# Mutating an antibody against PTS sugar transporter subunit IIA

On PTS sugar transporter subunit IIA from Lachnospiraceae, the antibody Fv covered a helical face of mixed acidic and hydrophobic residues, together with neighboring loops. Nothing here was measured: all structures and outcomes were computed.

Target: MLKDILAGRIQIADKAENWKKAIAMVIEPMQKDGVVEGRYLQAIYENVAVNGDYFIIMPEFAMPHTRPEYGALKNGLSLLKLREPVTFSSGQKVSYLIGIAATDSDAHVDTLAELVDVLMDEEVLEKLKNADSVEELQEVFA

Starting design: VH: EVQLQQSGAELVKPGASVKLSCTASGFTSKLPSVHWVKQRPEQGLEWIGRILPFFGLAKYDPKFQGKATITADTSSNAAYLQLSSLTSEDTAVYFCARLGSQSAYWGQGTLVTVSS VL: DIVLTQSPASLAVSLGQRATISCRASESLSPKSLKFFHWYQQKPGQPPKLLIYRVSRLASGIPTRFSGSGSRTDFTLTINPVEADDVATYYCQQGRYSLVAFGGGTKLEIK

The predicted pose of the binder on its target:
Amino acid sequence: MLKDILAGRIQIADKAENWKKAIAMVIEPMQKDGVVEGRYLQAIYENVAVNGDYFIIMPEFAMPHTRPEYGALKNGLSLLKLREPVTFSSGQKVSYLIGIAATDSDAHVDTLAELVDVLMDEEVLEKLKNADSVEELQEVFA
Amino acid sequence: EVQLQQSGAELVKPGASVKLSCTASGFTSKLPSVHWVKQRPEQGLEWIGRILPFFGLAKYDPKFQGKATITADTSSNAAYLQLSSLTSEDTAVYFCARLGSQSAYWGQGTLVTVSS
Amino acid sequence: DIVLTQSPASLAVSLGQRATISCRASESLSPKSLKFFHWYQQKPGQPPKLLIYRVSRLASGIPTRFSGSGSRTDFTLTINPVEADDVATYYCQQGRYSLVAFGGGTKLEIK
């Protein structure tokens, strides 16, 4: 279940200083929990330098991630909601970041598929937009 | 208008391969998932598999393992179905679809005819 | 994997009468799986068209004479009254991203 993969790694912040800091903020809880190695964050930055903002999948939503071989130790998710959007290098504004760590396997694909389905649900998107506390955000994924 | 546009009809010989495309237009987001579905003449719908384009992760019905390869290109918001080692059993219309919990968008279908 | 069995395979109904199409799942569907239980209408030469989503919810632009019901393993599409425009094949679908199944289809004809 998504709630279990998030494992309480849910944050609300008023803003992020810049997009690099925003990515660092959403990845940091996974690093603290041993889900990713320290090099995972740097590998994400390198991927952006080569491929741009590839993980902005729809208005206001980014899913920072990179290949498992660059430091994913376990499957995990982390959520950051910004009250004020941060602007990425493409000019796109992002208020929601979902950090993703993936190691392999069909079981992980099912978890990612569930995440995508949840984000496509208009009722879920509305709840995300209206949530104003960590507890409310946790309930979106319950 | 939200649409899934599929590539045109294919006439191919047994043993060949073919690659079909499905491109999204009118969506405000990149495709979160793309499903491929086979329908032989006068037959029902058979799920082939799907891809999560953002992650490059495909899943297949076991009977299509080795026959079908699903790929995607997020920069063009497109997905592809490649069919290999074609036989007469592969003559069908192939649909791409975005299947959600409260909506479904289907491409117009691509007819593949395998003929000697 | 879940198998969907539709009955009947074909159905002939007089204009103005009720048509009932059944879909049985090989195992009980959880509440989360019901979000992906749909009914489609398909006319020759066209892609499937969504009629009913989440078991019982009417898709946009679909007349209220179409309705869906069911739970666990047994699901029903009802067309009442049947009109000439309803000549088509109807499919049930159940599917999460890792597993999608279609029923075998039910061809509806007018007597």

HC and LC mark the antibody's heavy and light chains, each numbered sequentially rather than by an antibody scheme. Residues without either prefix belong to the target.

## HC F54R

HC Phe54, in CDR-H2, lay against Ile57. In the F54R variant, predicted recognition of the target was poorer. No reliable pose emerged, though a charge plausibly suited this hydrophobic neighbor badly. The starting design stayed.

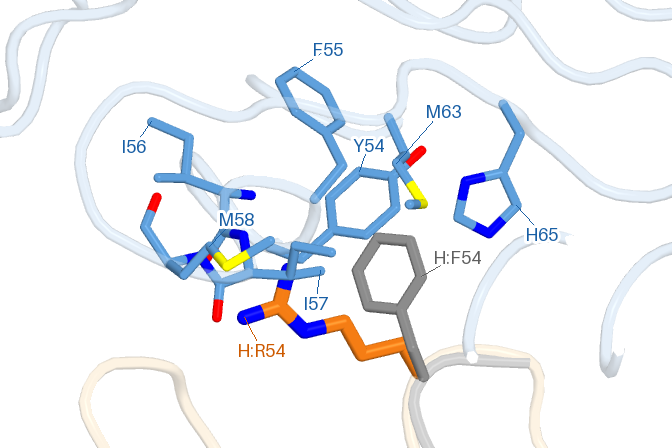
HC F54R laid onto the earlier pose near target Ile57, Met63 and His65, with the old side chain gray, the new orange and target residues blue. These views use one predicted model apiece and draw its polar contacts as dashes; the description keeps to bonds found in a majority of the models.

## LC S98A

LC Ser98, in CDR-L3, hydrogen-bonded to Asp110. The predicted effect of S98A on binding was strongly favorable, making this the best design so far.

Alanine only grazed Asp110. HC Leu31 gained Met63 and Val116, and HC Ser29 gained Met120, while HC Phe55 lost His65. A small resettling may have repaid the lost hydrogen bond.

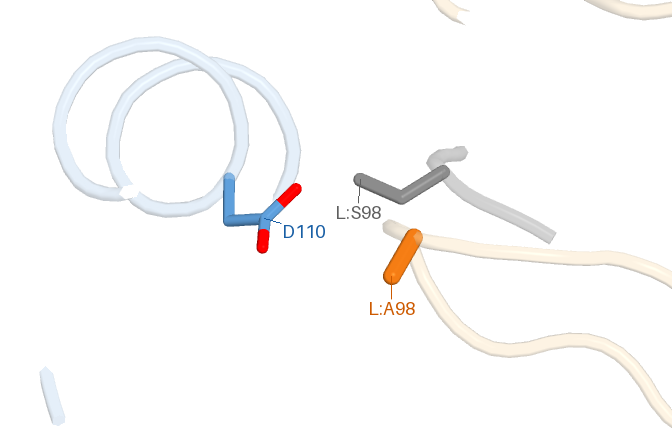
LC S98A beside target Asp110.

## HC F55M

HC Phe55, in CDR-H2, rested on Ile100 and Leu112. The verdict on F55M was reduced predicted binding, and it was dropped.

Methionine kept Leu112 but traded Ile100 for His65, and HC Leu31 lost Met63, Val116 and Leu119. A flexible chain probably filled this site less well than the phenyl ring.

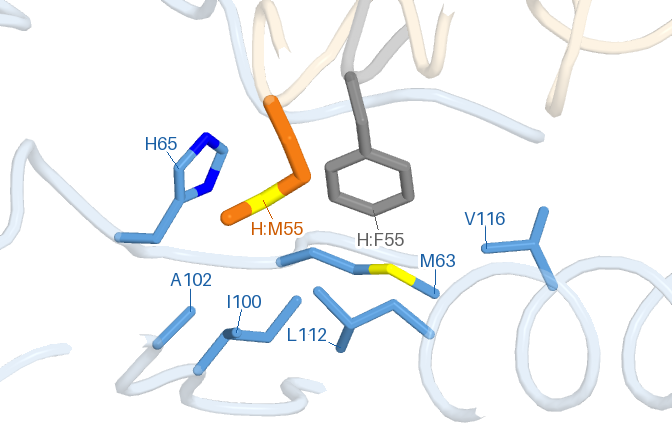
HC F55M among target His65, Ile100 and Leu112.

## HC T28E and LC Y97D

HC Thr28 brushed Met58 and Pro59, while LC Tyr97 lay against Ala113 and Asp117. Together, T28E and Y97D left predicted binding about as it was, and neither was kept.

The glutamate stayed peripheral and the aspartate made no lasting contact. The tyrosine therefore looked dispensable, although the mutations could have offset each other.

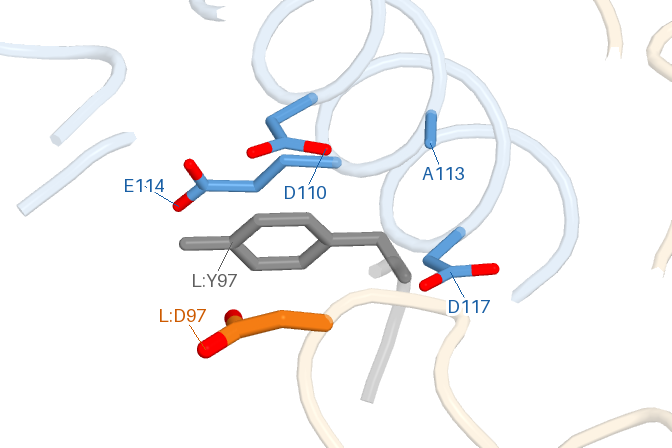
LC Y97D near target Ala113 and Asp117.

## HC L31D and LC R54D

HC Leu31, in CDR-H1, nestled among Ile57, Met63, Val116, Leu119 and Met120. LC Arg54 formed salt bridges with Asp121 and Glu123. The double mutant was classed as strongly affinity-reducing in the prediction and was discarded.

Its pose was uncertain. Either a carboxylate in the hydrophobic cluster or a charge reversal facing two acids could have been responsible.

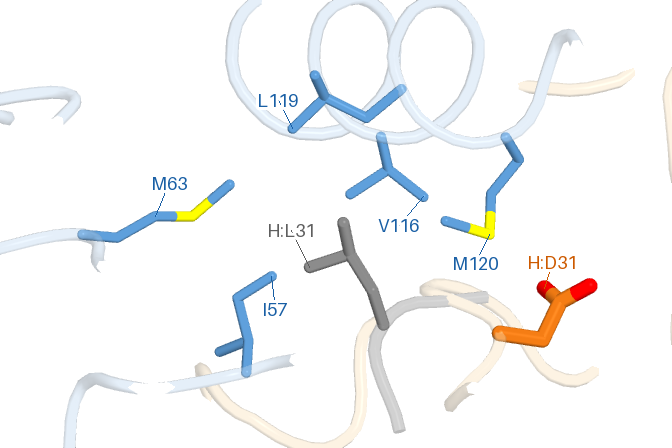
HC L31D laid onto the earlier pose among target Ile57, Met63, Val116, Leu119 and Met120.

## LC Y97W

LC Tyr97 contacted Ala113 and Asp117. Introducing Y97W brought a decline in predicted binding, so tyrosine stayed.

Tryptophan additionally touched Asp110 and Glu114. However, LC Lys32 exchanged its Glu114 salt bridge for a hydrogen bond to the Ala142 backbone, and HC Phe54 lost Met63. The larger ring may have displaced more useful interactions than it added.

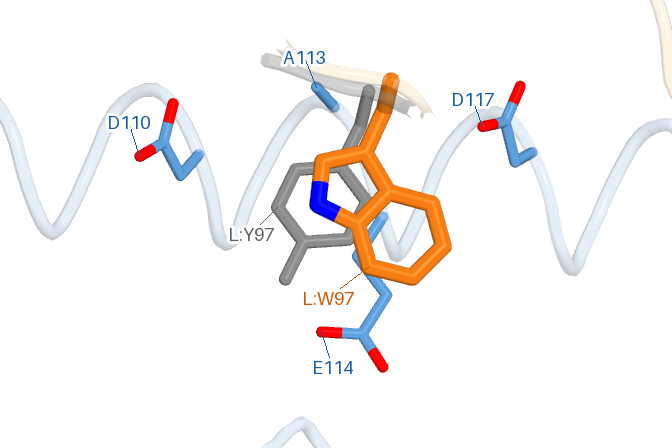
LC Y97W beside target Asp110, Ala113, Glu114 and Asp117.

## HC F54P

HC Phe54 now sat against the target's Phe55, Ile57, Met63 and His65. In the F54P variant, predicted recognition was far poorer, and the mutation was rejected.

The complex could not be modelled with confidence. Proline removed the aromatic surface and may also have distorted CDR-H2.

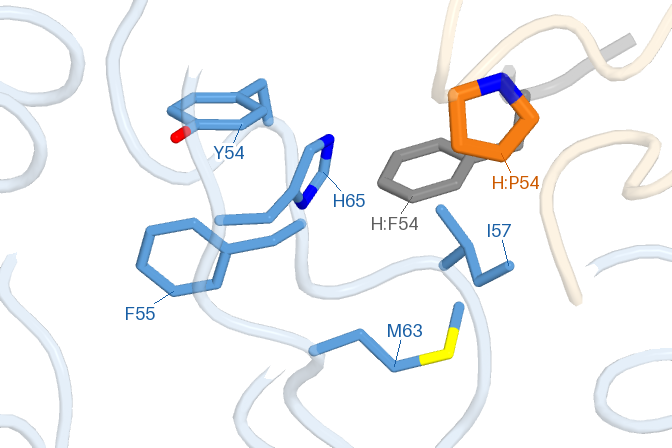
HC F54P near target Phe55, Ile57, Met63 and His65.

## HC F55H and HC S101D

HC Phe55 contacted Ile100 and Leu112, while HC Ser101, in CDR-H3, grazed Asp121. The pair's computed effect on binding was severely detrimental, and neither advanced.

The antibody adopted a different pose, with histidine on Ala113 and the aspartate against Asp121, making a backbone hydrogen bond. A polar ring in a hydrophobic site and two adjacent acids were both plausible causes.

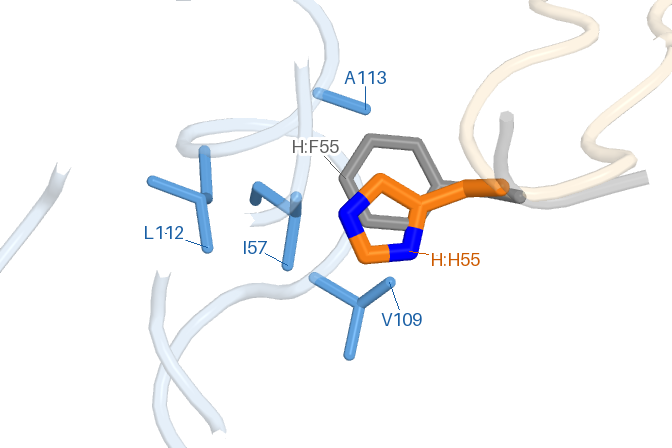
HC F55H, with the old binder laid onto the new pose, near target Leu112 and Ala113.

## HC L31N and HC R50V

HC Leu31 occupied its hydrophobic cluster, and HC Arg50 lightly touched Val109, Asp110 and Ala113. The verdict was sharply reduced predicted binding, so both were retained unchanged.

No dependable pose was found. Even an uncharged polar residue may have suited the cluster poorly, but the loss of arginine beside an acidic helix could also have mattered.

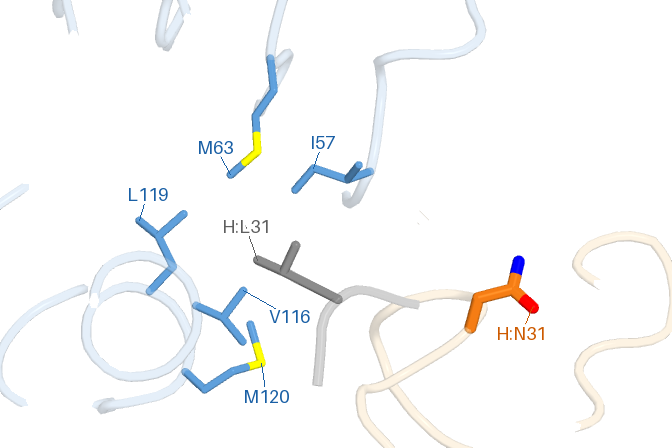
HC L31N laid onto the earlier pose among target Ile57, Met63, Val116, Leu119 and Met120.

## LC Y97G

The ring of LC Tyr97 still covered Ala113 and Asp117. Y97G strengthened predicted binding and joined S98A in the best design so far.

Glycine hardly touched either residue, but HC Arg50 gained a salt bridge with Asp117, and HC Lys59 reached Val109. Removing the ring probably made room for the arginine.

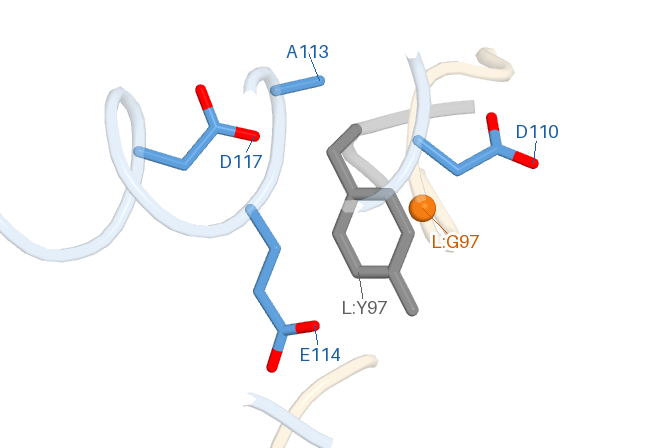
LC Y97G near target Ala113 and Asp117.

## HC P32H and HC S103Y

HC Pro32 leaned on Met120, whereas HC Ser103, in CDR-H3, had no stable target contact. This mutant was classed as affinity-enhancing in the prediction, and both mutations were carried forward.

Tyrosine took over contact with Met120, histidine skimmed Val116, and HC Leu52 gained Val116. HC Leu31 lost Met120, and LC Lys35 lost its Asp121 salt bridge. Aromatic packing on methionine may have helped, but neither mutation was tested alone.

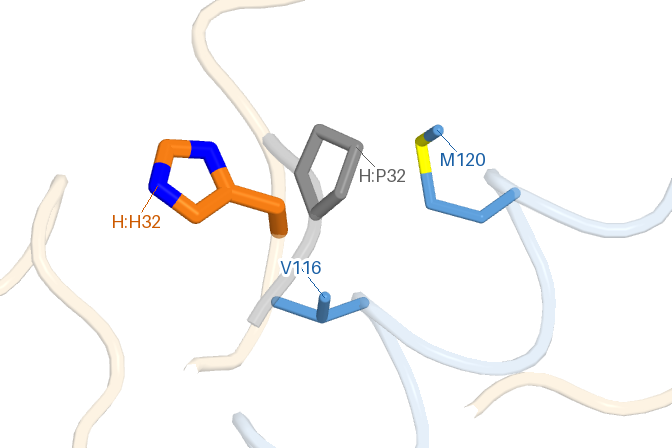
HC P32H near target Val116 and Met120.

## HC F55I and HC Q102H

HC Phe55 lay on Ile100 and Leu112, and HC Gln102 brushed Asp121 and Glu122. Introducing both mutations gave a steep decline in predicted binding, and they were set aside.

Isoleucine, like methionine, traded Ile100 for His65. Histidine touched Met120 and hydrogen-bonded to its backbone, but HC Arg50 lost Asp117, HC Leu52 lost Val116 and HC Ser101 lost its Asp121 hydrogen bond. The pattern again suggested a need for the phenyl ring, although Q102H may have contributed.

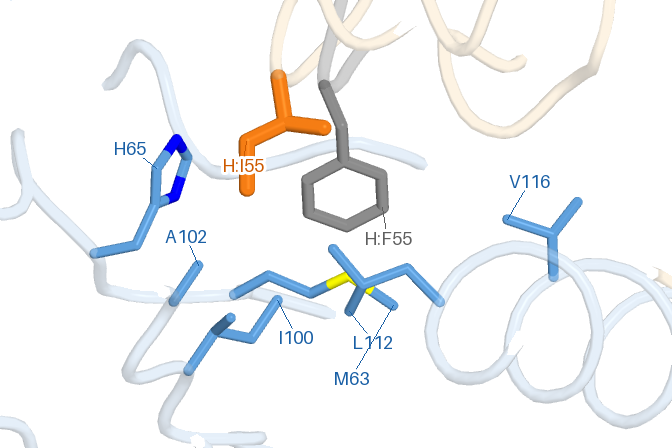
HC F55I among target His65, Ile100 and Leu112.

## HC L52A and HC F54V

HC Leu52 covered Leu112, Ala113 and Val116, while HC Phe54 met the target's Phe55, Ile57, Met63 and His65. In this variant, predicted recognition was much poorer, so neither mutation was kept.

Alanine made no persistent contact, and valine only grazed His65. The HC Arg50 salt bridge and the HC Ser29 hydrogen bond to the Ile57 backbone also disappeared. Shrinking both side chains probably left the interface underfilled.

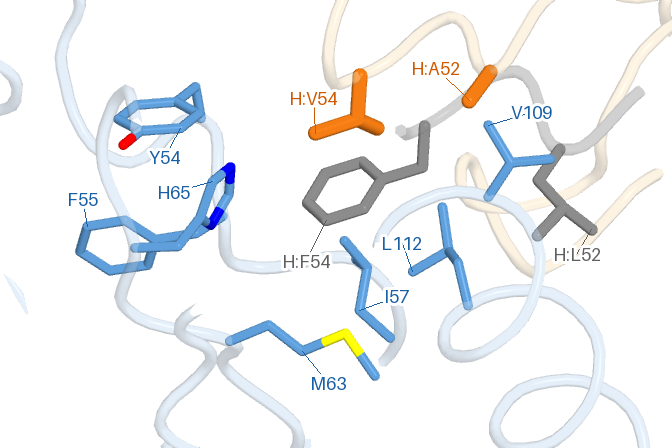
HC F54V and HC L52A near target Phe55, Ile57, Met63, His65 and Leu112.

## HC S33L

HC Ser33, in CDR-H1, lay just within reach of Val116 and Asp117. The predicted effect of S33L on binding was strongly detrimental, and serine stayed.

Leucine pressed against Ala113 and Val116, and the LC gained salt bridges to Glu114 and Asp121. Yet HC Arg50 lost Asp117, and LC Ala98 lost its backbone hydrogen bond to Asp110. The added bulk may have crowded out the arginine.

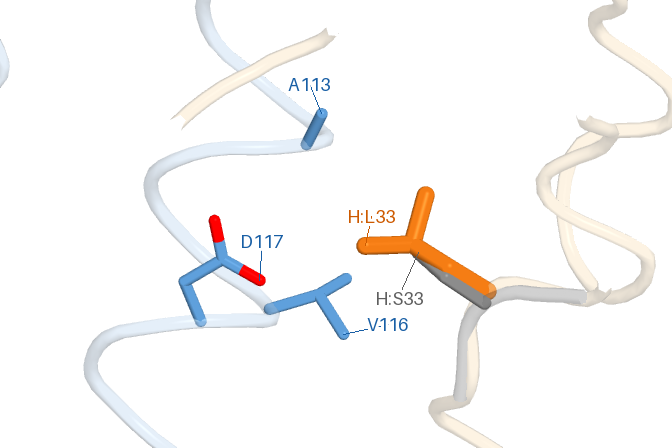
HC S33L near target Ala113, Val116 and Asp117.

## LC G97F

LC Gly97 only skimmed Asp110, Ala113 and Asp117. The verdict on G97F was reduced predicted binding, so glycine remained.

Phenylalanine contacted Ala113 and Glu114, but HC Arg50 again lost Asp117, and LC Ala98 lost Asp110. Restoring a ring apparently took back the space that glycine had opened.

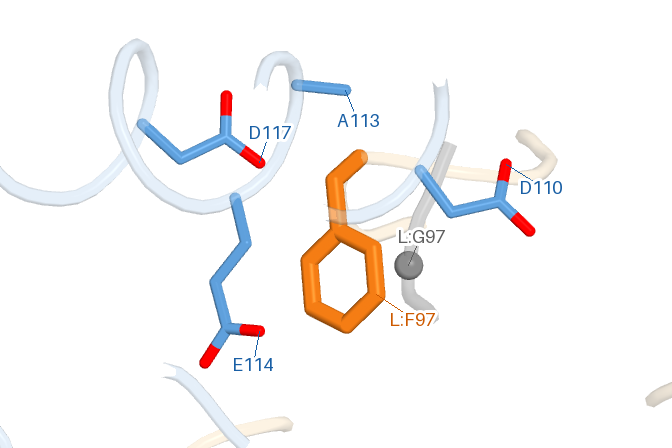
LC G97F beside target Asp110, Ala113, Glu114 and Asp117.

## The resulting design

The best design overall carried HC P32H, HC S103Y, LC Y97G and LC S98A. Its predicted binding was far better than the starting design's, and its interface was modelled with confidence.

Final design: VH: EVQLQQSGAELVKPGASVKLSCTASGFTSKLHSVHWVKQRPEQGLEWIGRILPFFGLAKYDPKFQGKATITADTSSNAAYLQLSSLTSEDTAVYFCARLGSQYAYWGQGTLVTVSS VL: DIVLTQSPASLAVSLGQRATISCRASESLSPKSLKFFHWYQQKPGQPPKLLIYRVSRLASGIPTRFSGSGSRTDFTLTINPVEADDVATYYCQQGRGALVAFGGGTKLEIK

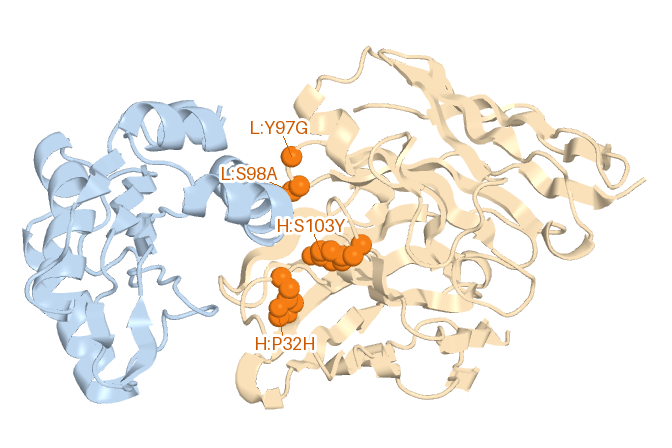
The final complex, with the target pale blue, the antibody pale orange and mutated side chains as orange spheres.

## What this target wants from a binder

The predictions favored substantial nonpolar side chains at the center: HC Leu31 among Ile57, Met63, Val116 and Leu119, HC Leu52 on the helix, HC Phe54 against the target's loops, and HC Phe55 on Ile100 and Leu112. HC Tyr103 covered Met120. Evidence for the leucines and tyrosine came only from paired mutations.

Around this center, the favored design met acids with basic residues. HC Arg50 paired with Asp117, HC Lys59 with Asp110, LC Lys32 with Glu114, and LC Arg54 and LC Arg57 with Glu123.

Small residues were preferred at HC 33, LC 97 and LC 98. The predictions argued against polar or shortened side chains in the hydrophobic center, and against bulk near Ala113 and Asp117, where extra contacts repeatedly came at the cost of a salt bridge.